# Mutating a nanobody against ribosomal protein uL24

The target was large ribosomal subunit protein uL24 from Saccharolobus solfataricus.

Target sequence: MVSLKPSKQRKLLYTLPLHQRKKLLVAKVSDDIASQYGIKRIRVRKGDTVRVMRGGNSGKEGKVVEVNTKTGRLAIEGITRKKVDGTPVYVWIHASKVMITKLDLSDPRRREKLEKSKK

Starting nanobody, numbered sequentially along the chain: QVQLVESGGGLVQAGGSLRLSCAASGFTESILLMAWFRRAPGKEREFVAAIIIDNGITFYTDSVKGRFTISRDHAKNTVSLQMNSLRPEDTAVYYCATAEYDDDSEYWGQGTRVTVSA

The structures and binding effects described here, however plausible, were computed rather than measured.

## CDR3 and the central CDR2 contacts

D103Q yielded a binder predicted to grip the target about as firmly as the starting design, which remained the incumbent. In CDR3, Asp103 had only grazed target Lys11, whereas Gln103 hydrogen-bonded to target Lys5. The new bond brought no net benefit.

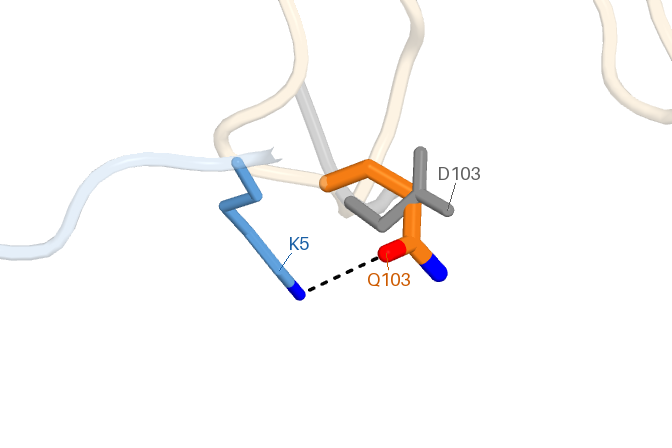
D103Q beside target Lys5, with the old side chain gray, the new one orange and target residues blue. Each close-up shows one of several predicted models, with close polar atoms joined by dashes; the text goes by what most predictions agree on, which may be fewer bonds.

L33M/F59H/Y101L came out as strongly affinity-lowering in the prediction. Binder Leu33 had rested on target Leu12, Phe59 on target Leu16, Gln20, Lys23 and Leu24, and Tyr101 on target His94 and Lys97. No reliable pose emerged. A more polar histidine may have suited the leucines poorly, but all three CDRs changed at once.

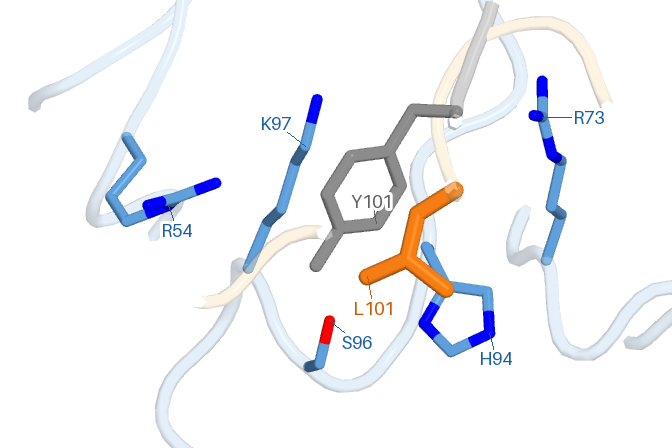
Y101L with target Arg54, Arg73, His94, Ser96 and Lys97.

The I57W mutant was one to drop, with far worse modelled binding. Ile57 in CDR2 had fitted against target Lys23, Val26 and Arg41. With tryptophan the binder could not be placed with confidence, suggesting that the indole was too bulky for that spot.

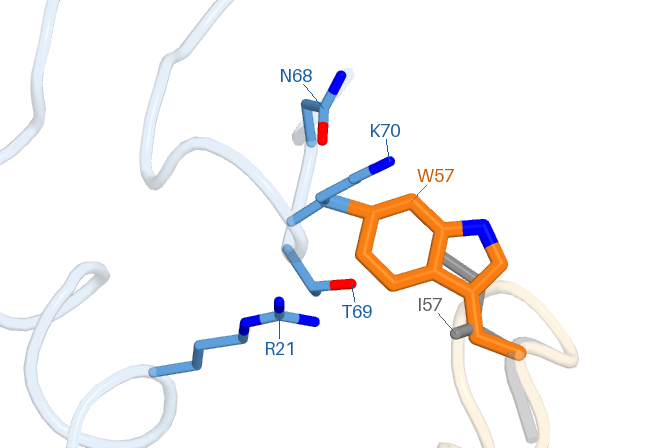
I57W, with the old binder laid onto the new pose, near target Arg21, Asn68, Thr69 and Lys70.

For I57V/Y101D/D103T, predicted binding was higher, and it became the incumbent. Val57 still touched target Lys23 and Val26. Asp101 kept the backbone hydrogen bond to target Arg73 and added a salt bridge to target Lys97, while both it and Thr103 made backbone bonds to target Arg10. An acid plausibly suited these basic surroundings, though no mutation was tested alone.

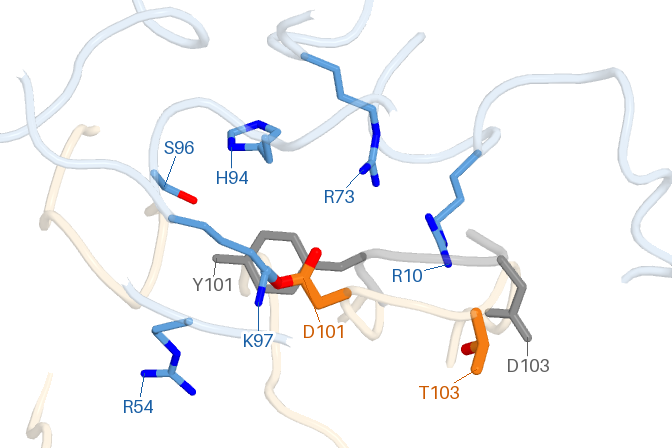
Y101D/D103T with target Arg10, Arg73, His94 and Lys97.

## Position 104 and the CDR2 turn

D104G was computed to be binding-neutral and was not kept. In the incumbent, Asp104 of CDR3 only brushed target Pro6 and Arg10, so there was probably little to lose. Glycine made no lasting contact, and new salt bridges from framework Glu44 to target Lys8 and Arg10 came with lost packing elsewhere.

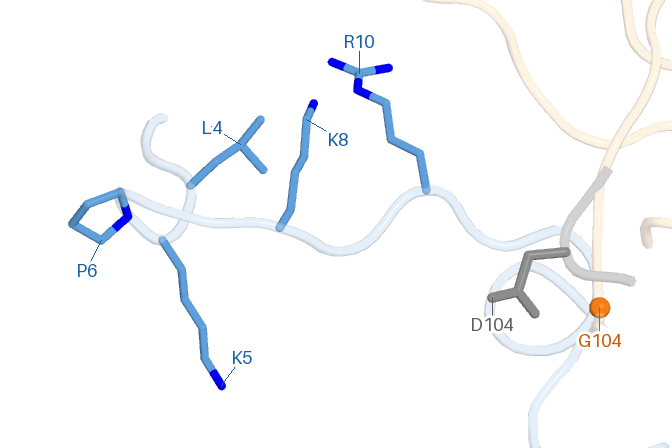
D104G with target Pro6, Lys8 and Arg10.

N55T/G56D/D104G gave a binder expected to grip more firmly than the incumbent, and all three mutations were carried forward. Thr55 gave up asparagine's hydrogen bond to the target Val26 backbone, kept the backbone bond to target Arg41 and leaned on target Ser96. Asp56 hardly reached the target, but neighboring Asp54 gained contacts with target Lys28 and Ser96. Since D104G alone had been neutral, the CDR2 pair probably mattered, perhaps by reseating the turn.

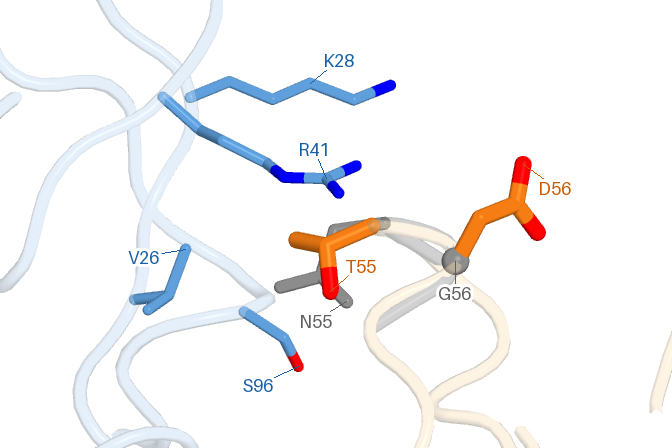
N55T/G56D with target Val26, Lys28, Arg41 and Ser96.

L32S/A50F/T55E was predicted to be sharply affinity-lowering. Leu32 in CDR1 had covered target His94, while in CDR2 Ala50 had skimmed target Leu16 and Thr55 had met target Arg41 and Ser96. The mutant had no dependable pose, so lost packing at 32 and crowding at 50 were only candidate explanations.

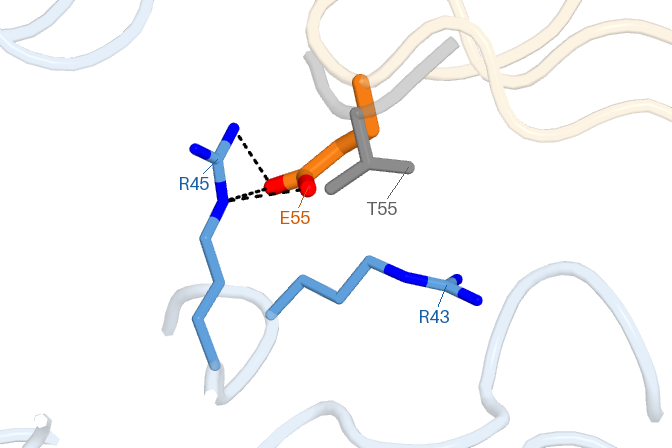
T55E near target Arg43 and Arg45, with the old binder superposed on the new pose.

## Facing the target's N-terminal helices

The F59V/A99W/E106Q mutant was a discard, modelled to bind far worse. Val59 still reached target Leu16 and Gln20 but lost Lys23 and Leu24, and the framework lost contacts with target Thr15, Pro17 and His19. In CDR3, Trp99 lay against target Lys11 and Leu13, and Gln106 bonded to the target backbone from Arg10 to Leu12. Those additions may have failed to repay the missing phenyl ring, or may themselves have shifted the binder.

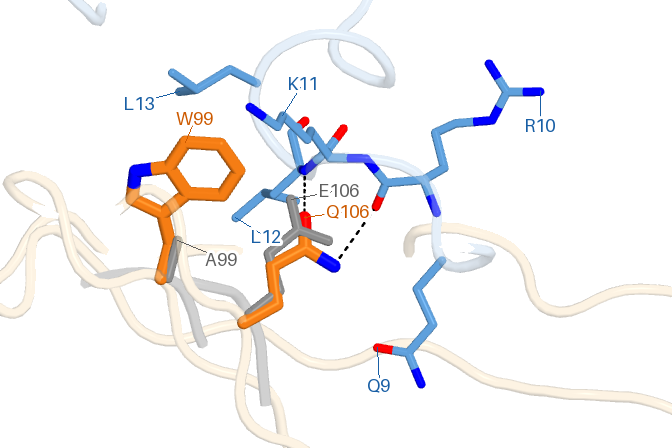
A99W/E106Q with target residues Gln9 through Leu13.

For F59N/T98F/E106W, computed binding was much lower. A small amide replaced the ring spanning target Leu16 and Leu24. Aromatics replaced binder Thr98, which had scarcely met target Leu12, and Glu106, which had hydrogen-bonded to that leucine's backbone. Without a trustworthy pose, the damage could not be apportioned.

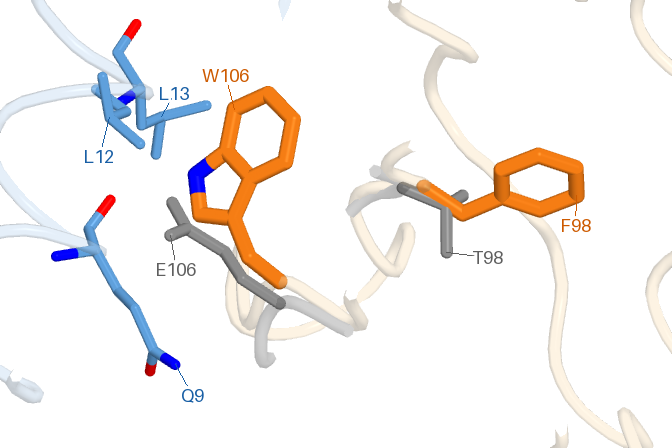
T98F/E106W with target Gln9, Leu12 and Leu13, the old binder overlaid on the new pose.

## The loops around target Arg54, Lys97 and Leu13

E29D was a slight gain for predicted binding and became the incumbent. Glu29 in CDR1 had had no consistent partner, whereas Asp29 lay against target Arg54 and made a backbone hydrogen bond to target Lys97. The charge was unchanged, so the shorter side chain presumably let the loop settle closer.

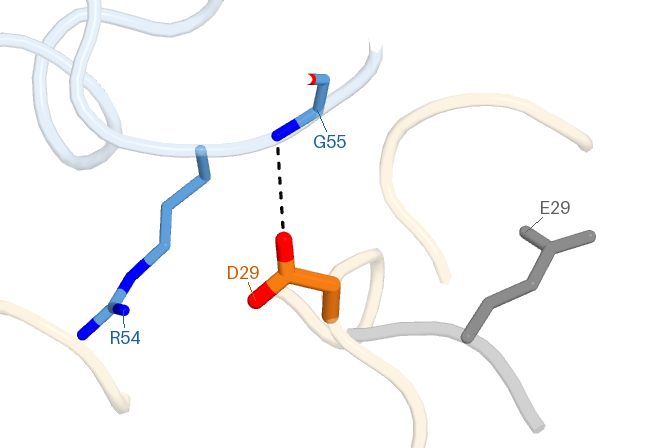
E29D with target Arg54 and Gly55, the old binder laid onto the new pose.

T55N/A99L/D101Y produced a binder expected to hold the target less firmly than the incumbent. Asn55 regained its bond to the target Val26 backbone, and Leu99 reached beyond target Leu12 to Gln9 and Leu13. Tyr101 lay across target Ile93, His94 and Lys97 but gave up the salt bridge and backbone bond to Arg73. Extra packing apparently did not make up for reverting positions 55 and 101.

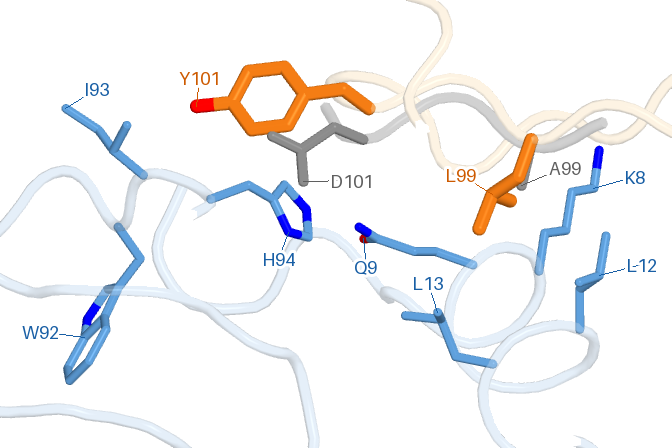
A99L/D101Y with target Gln9, Leu12, Leu13, Ile93 and His94.

S30N/A99L/D102E was affinity-preserving in the model, so the incumbent stayed. Leu99 touched target Leu13 where alanine had touched Leu12. Asn30 lost serine's faint contact with target Lys97, and Glu102 was as marginal to target Arg73 as aspartate had been.

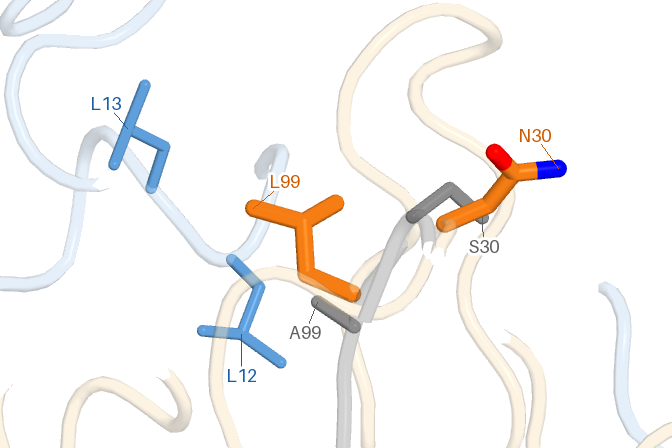
S30N/A99L with target Leu12 and Leu13.

The D54A/D102E/S105T mutant was dropped for worse predicted binding. Ala54 kept the backbone bond to target Lys28 and the contact with Ser96, but lost aspartate's salt bridges to target Arg54 and Lys97. Glu102 picked up that lysine, and position 105 stayed off the interface. The missing CDR2 carboxylate was the likeliest cause.

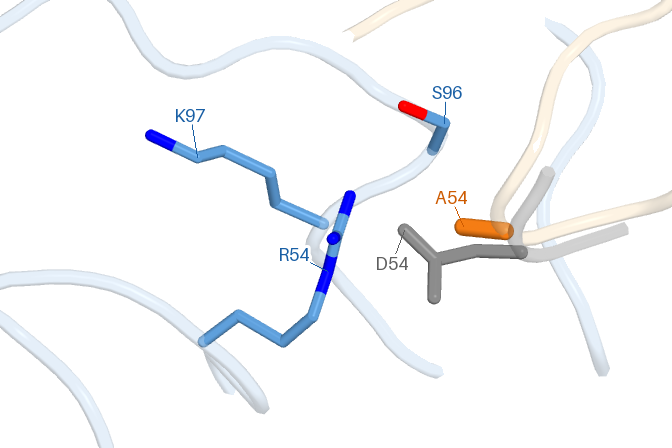
D54A with target Arg54, Ser96 and Lys97.

For D29S/D102E/G104D, modelled binding was steady, and nothing was carried forward. Asp104 formed salt bridges with target Lys11 and Arg73, and Glu102 reached target Gly55 and Gly56. However, Ser29 lost hold of target Arg54 and Lys97, and binder Asp101 let go of target Arg73. The gains and losses seemed to cancel, with one acid taking over another's partner.

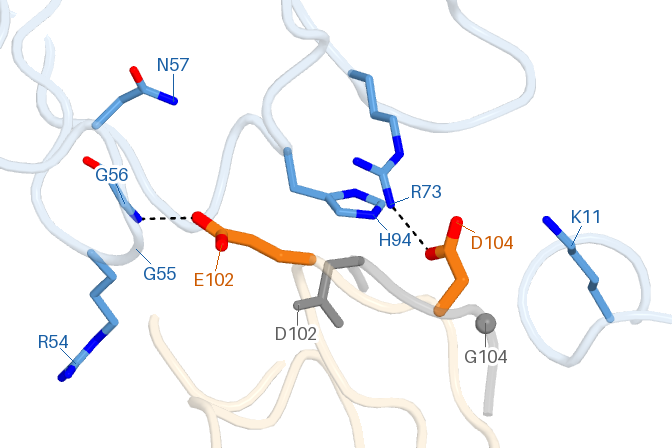
D102E/G104D with target Lys11, Gly55, Gly56 and Arg73.

S30N/I53V/A99L was a small gain for computed binding and took over as incumbent. Leu99 now covered both target Leu12 and Leu13, a sensible hydrophobic match. Asn30 only brushed target Lys97, and Val53, like isoleucine before it, had no stable partner. S30N/A99L had been neutral alongside D102E, so any benefit from the leucine appeared modest and dependent on context.

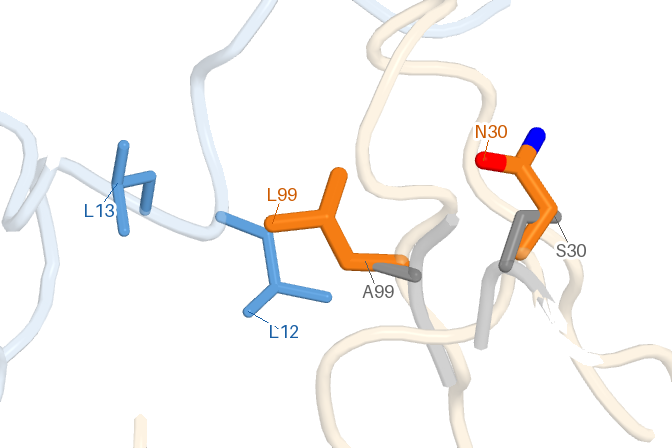
S30N/A99L shown against target Leu12 and Leu13.

## CDR2 and its target partners

T55L yielded a binder predicted to grip less firmly than the incumbent. Leucine kept the backbone bond to target Arg41 but left Ser96 for Val26, Ala27 and Lys28. Meanwhile binder Asp29 and Ile31 lost their backbone bonds to target Lys97. The larger side chain may have won its packing at the expense of CDR1's fit.

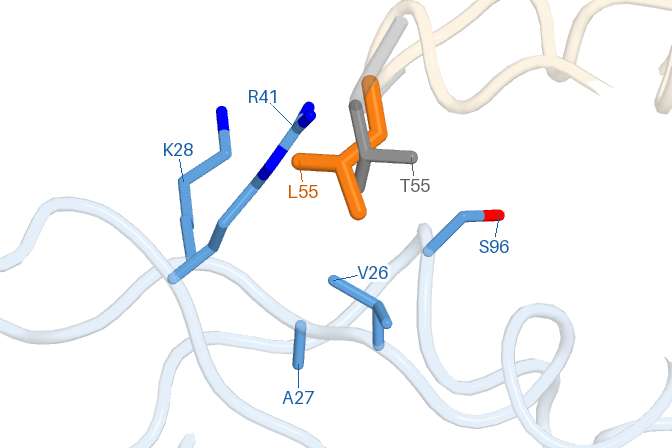
T55L with target Val26, Ala27, Lys28, Arg41 and Ser96.

I52S/F59I/T103D was computed to be severely affinity-lowering. Ile59 retained target Gln20, Lys23 and Leu24 but traded Leu16 for Pro17. Ser52 lost a light touch on target Leu24, Asp103 gained a backbone bond to target Arg10, and CDR1 lost its contacts with target Arg54 and Lys97. A branched chain may have been a poor substitute for the flat ring, though it was not tested alone.

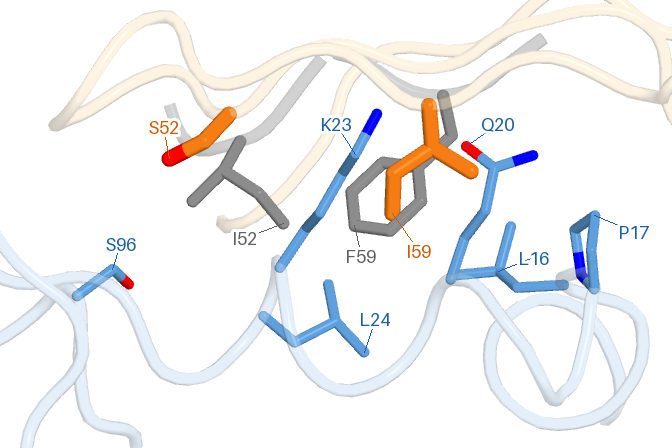
I52S/F59I with target Leu16, Pro17, Gln20, Lys23, Leu24 and Ser96.

The V57E mutant was set aside, as it was expected to bind worse. Glu57 formed a salt bridge with target Arg41 and still touched Val26, but lost valine's contact with target Lys23. CDR1 again lost its bonds to target Lys97. Stripping water from a carboxylate in this snug site may have cost more than the ion pair returned.

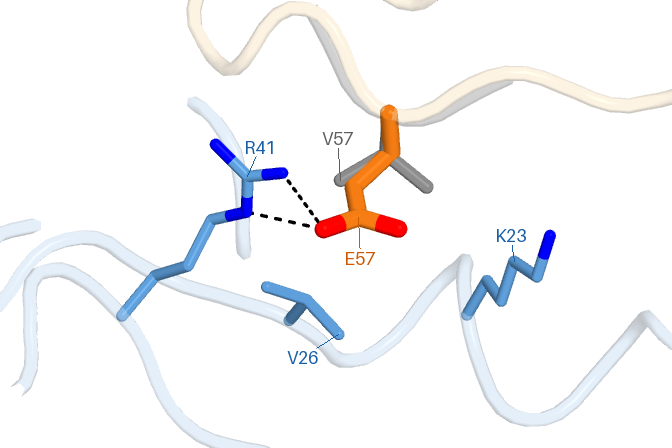
V57E with target Lys23, Val26 and Arg41.

For D29E/D54A/D102E, predicted binding was slightly lower, and the incumbent stood. Glu29 still met target Arg54 but lacked the backbone bond to Lys97, and Ala54 forfeited the salt bridges to both. New bridges from binder Asp101 and Glu102 to target Lys97 may have softened the loss.

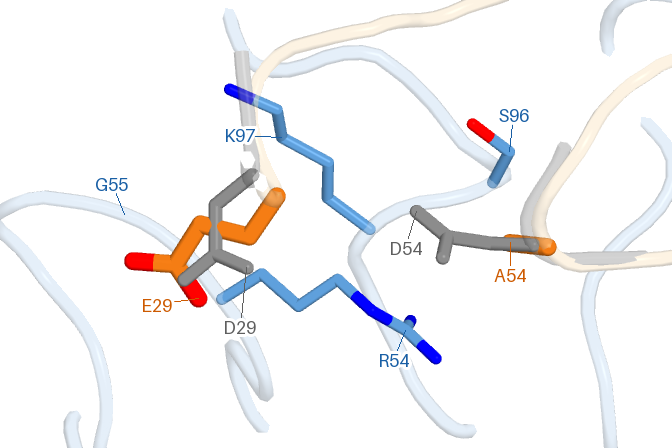
D29E/D54A with target Arg54, Gly55, Ser96 and Lys97.

## The whole interface

The best design was E29D/S30N/I53V/N55T/G56D/I57V/A99L/Y101D/D103T/D104G. It was predicted to bind far better than the start, with moderate confidence in its modelled interface.

Final sequence: QVQLVESGGGLVQAGGSLRLSCAASGFTDNILLMAWFRRAPGKEREFVAAIIVDTDVTFYTDSVKGRFTISRDHAKNTVSLQMNSLRPEDTAVYYCATLEDDTGSEYWGQGTRVTVSA

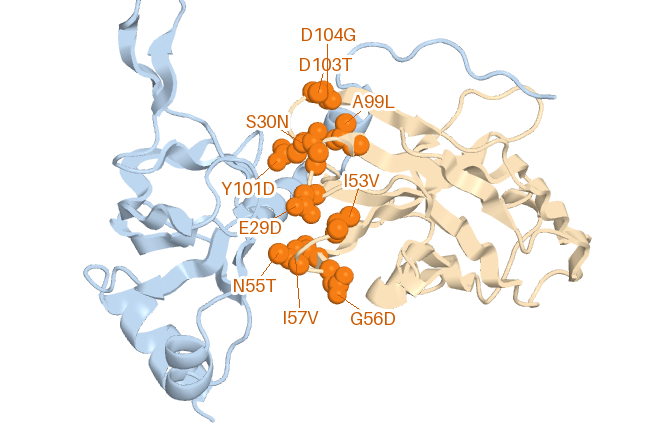
The final complex, with the target pale blue, the binder pale orange and side chains that differ from the start as orange spheres.

The predictions favored a hydrophobic face against the target's N-terminal helices. Binder Phe59 spanned target Leu16, Gln20, Lys23 and Leu24, and every mutant replacing it fared far worse, although each carried other mutations. Binder Phe47 covered target Leu16 and Pro17, while binder Phe37, Leu99 and Trp108 gathered around target Leu12, whose backbone bonded to binder Glu106.

Against target Arg54, Arg73 and Lys97, they favored short acids: binder Asp54 and Asp101 for salt bridges, and Asp29 for a close CDR1 fit. In CDR2 they favored compact, beta-branched Thr55 and Val57. The changes to avoid were tryptophan or glutamate at 57, leucine at 55 and, on less direct evidence, removing Phe59 or Asp54. A new salt bridge or more packing was not enough when established contacts were lost in exchange.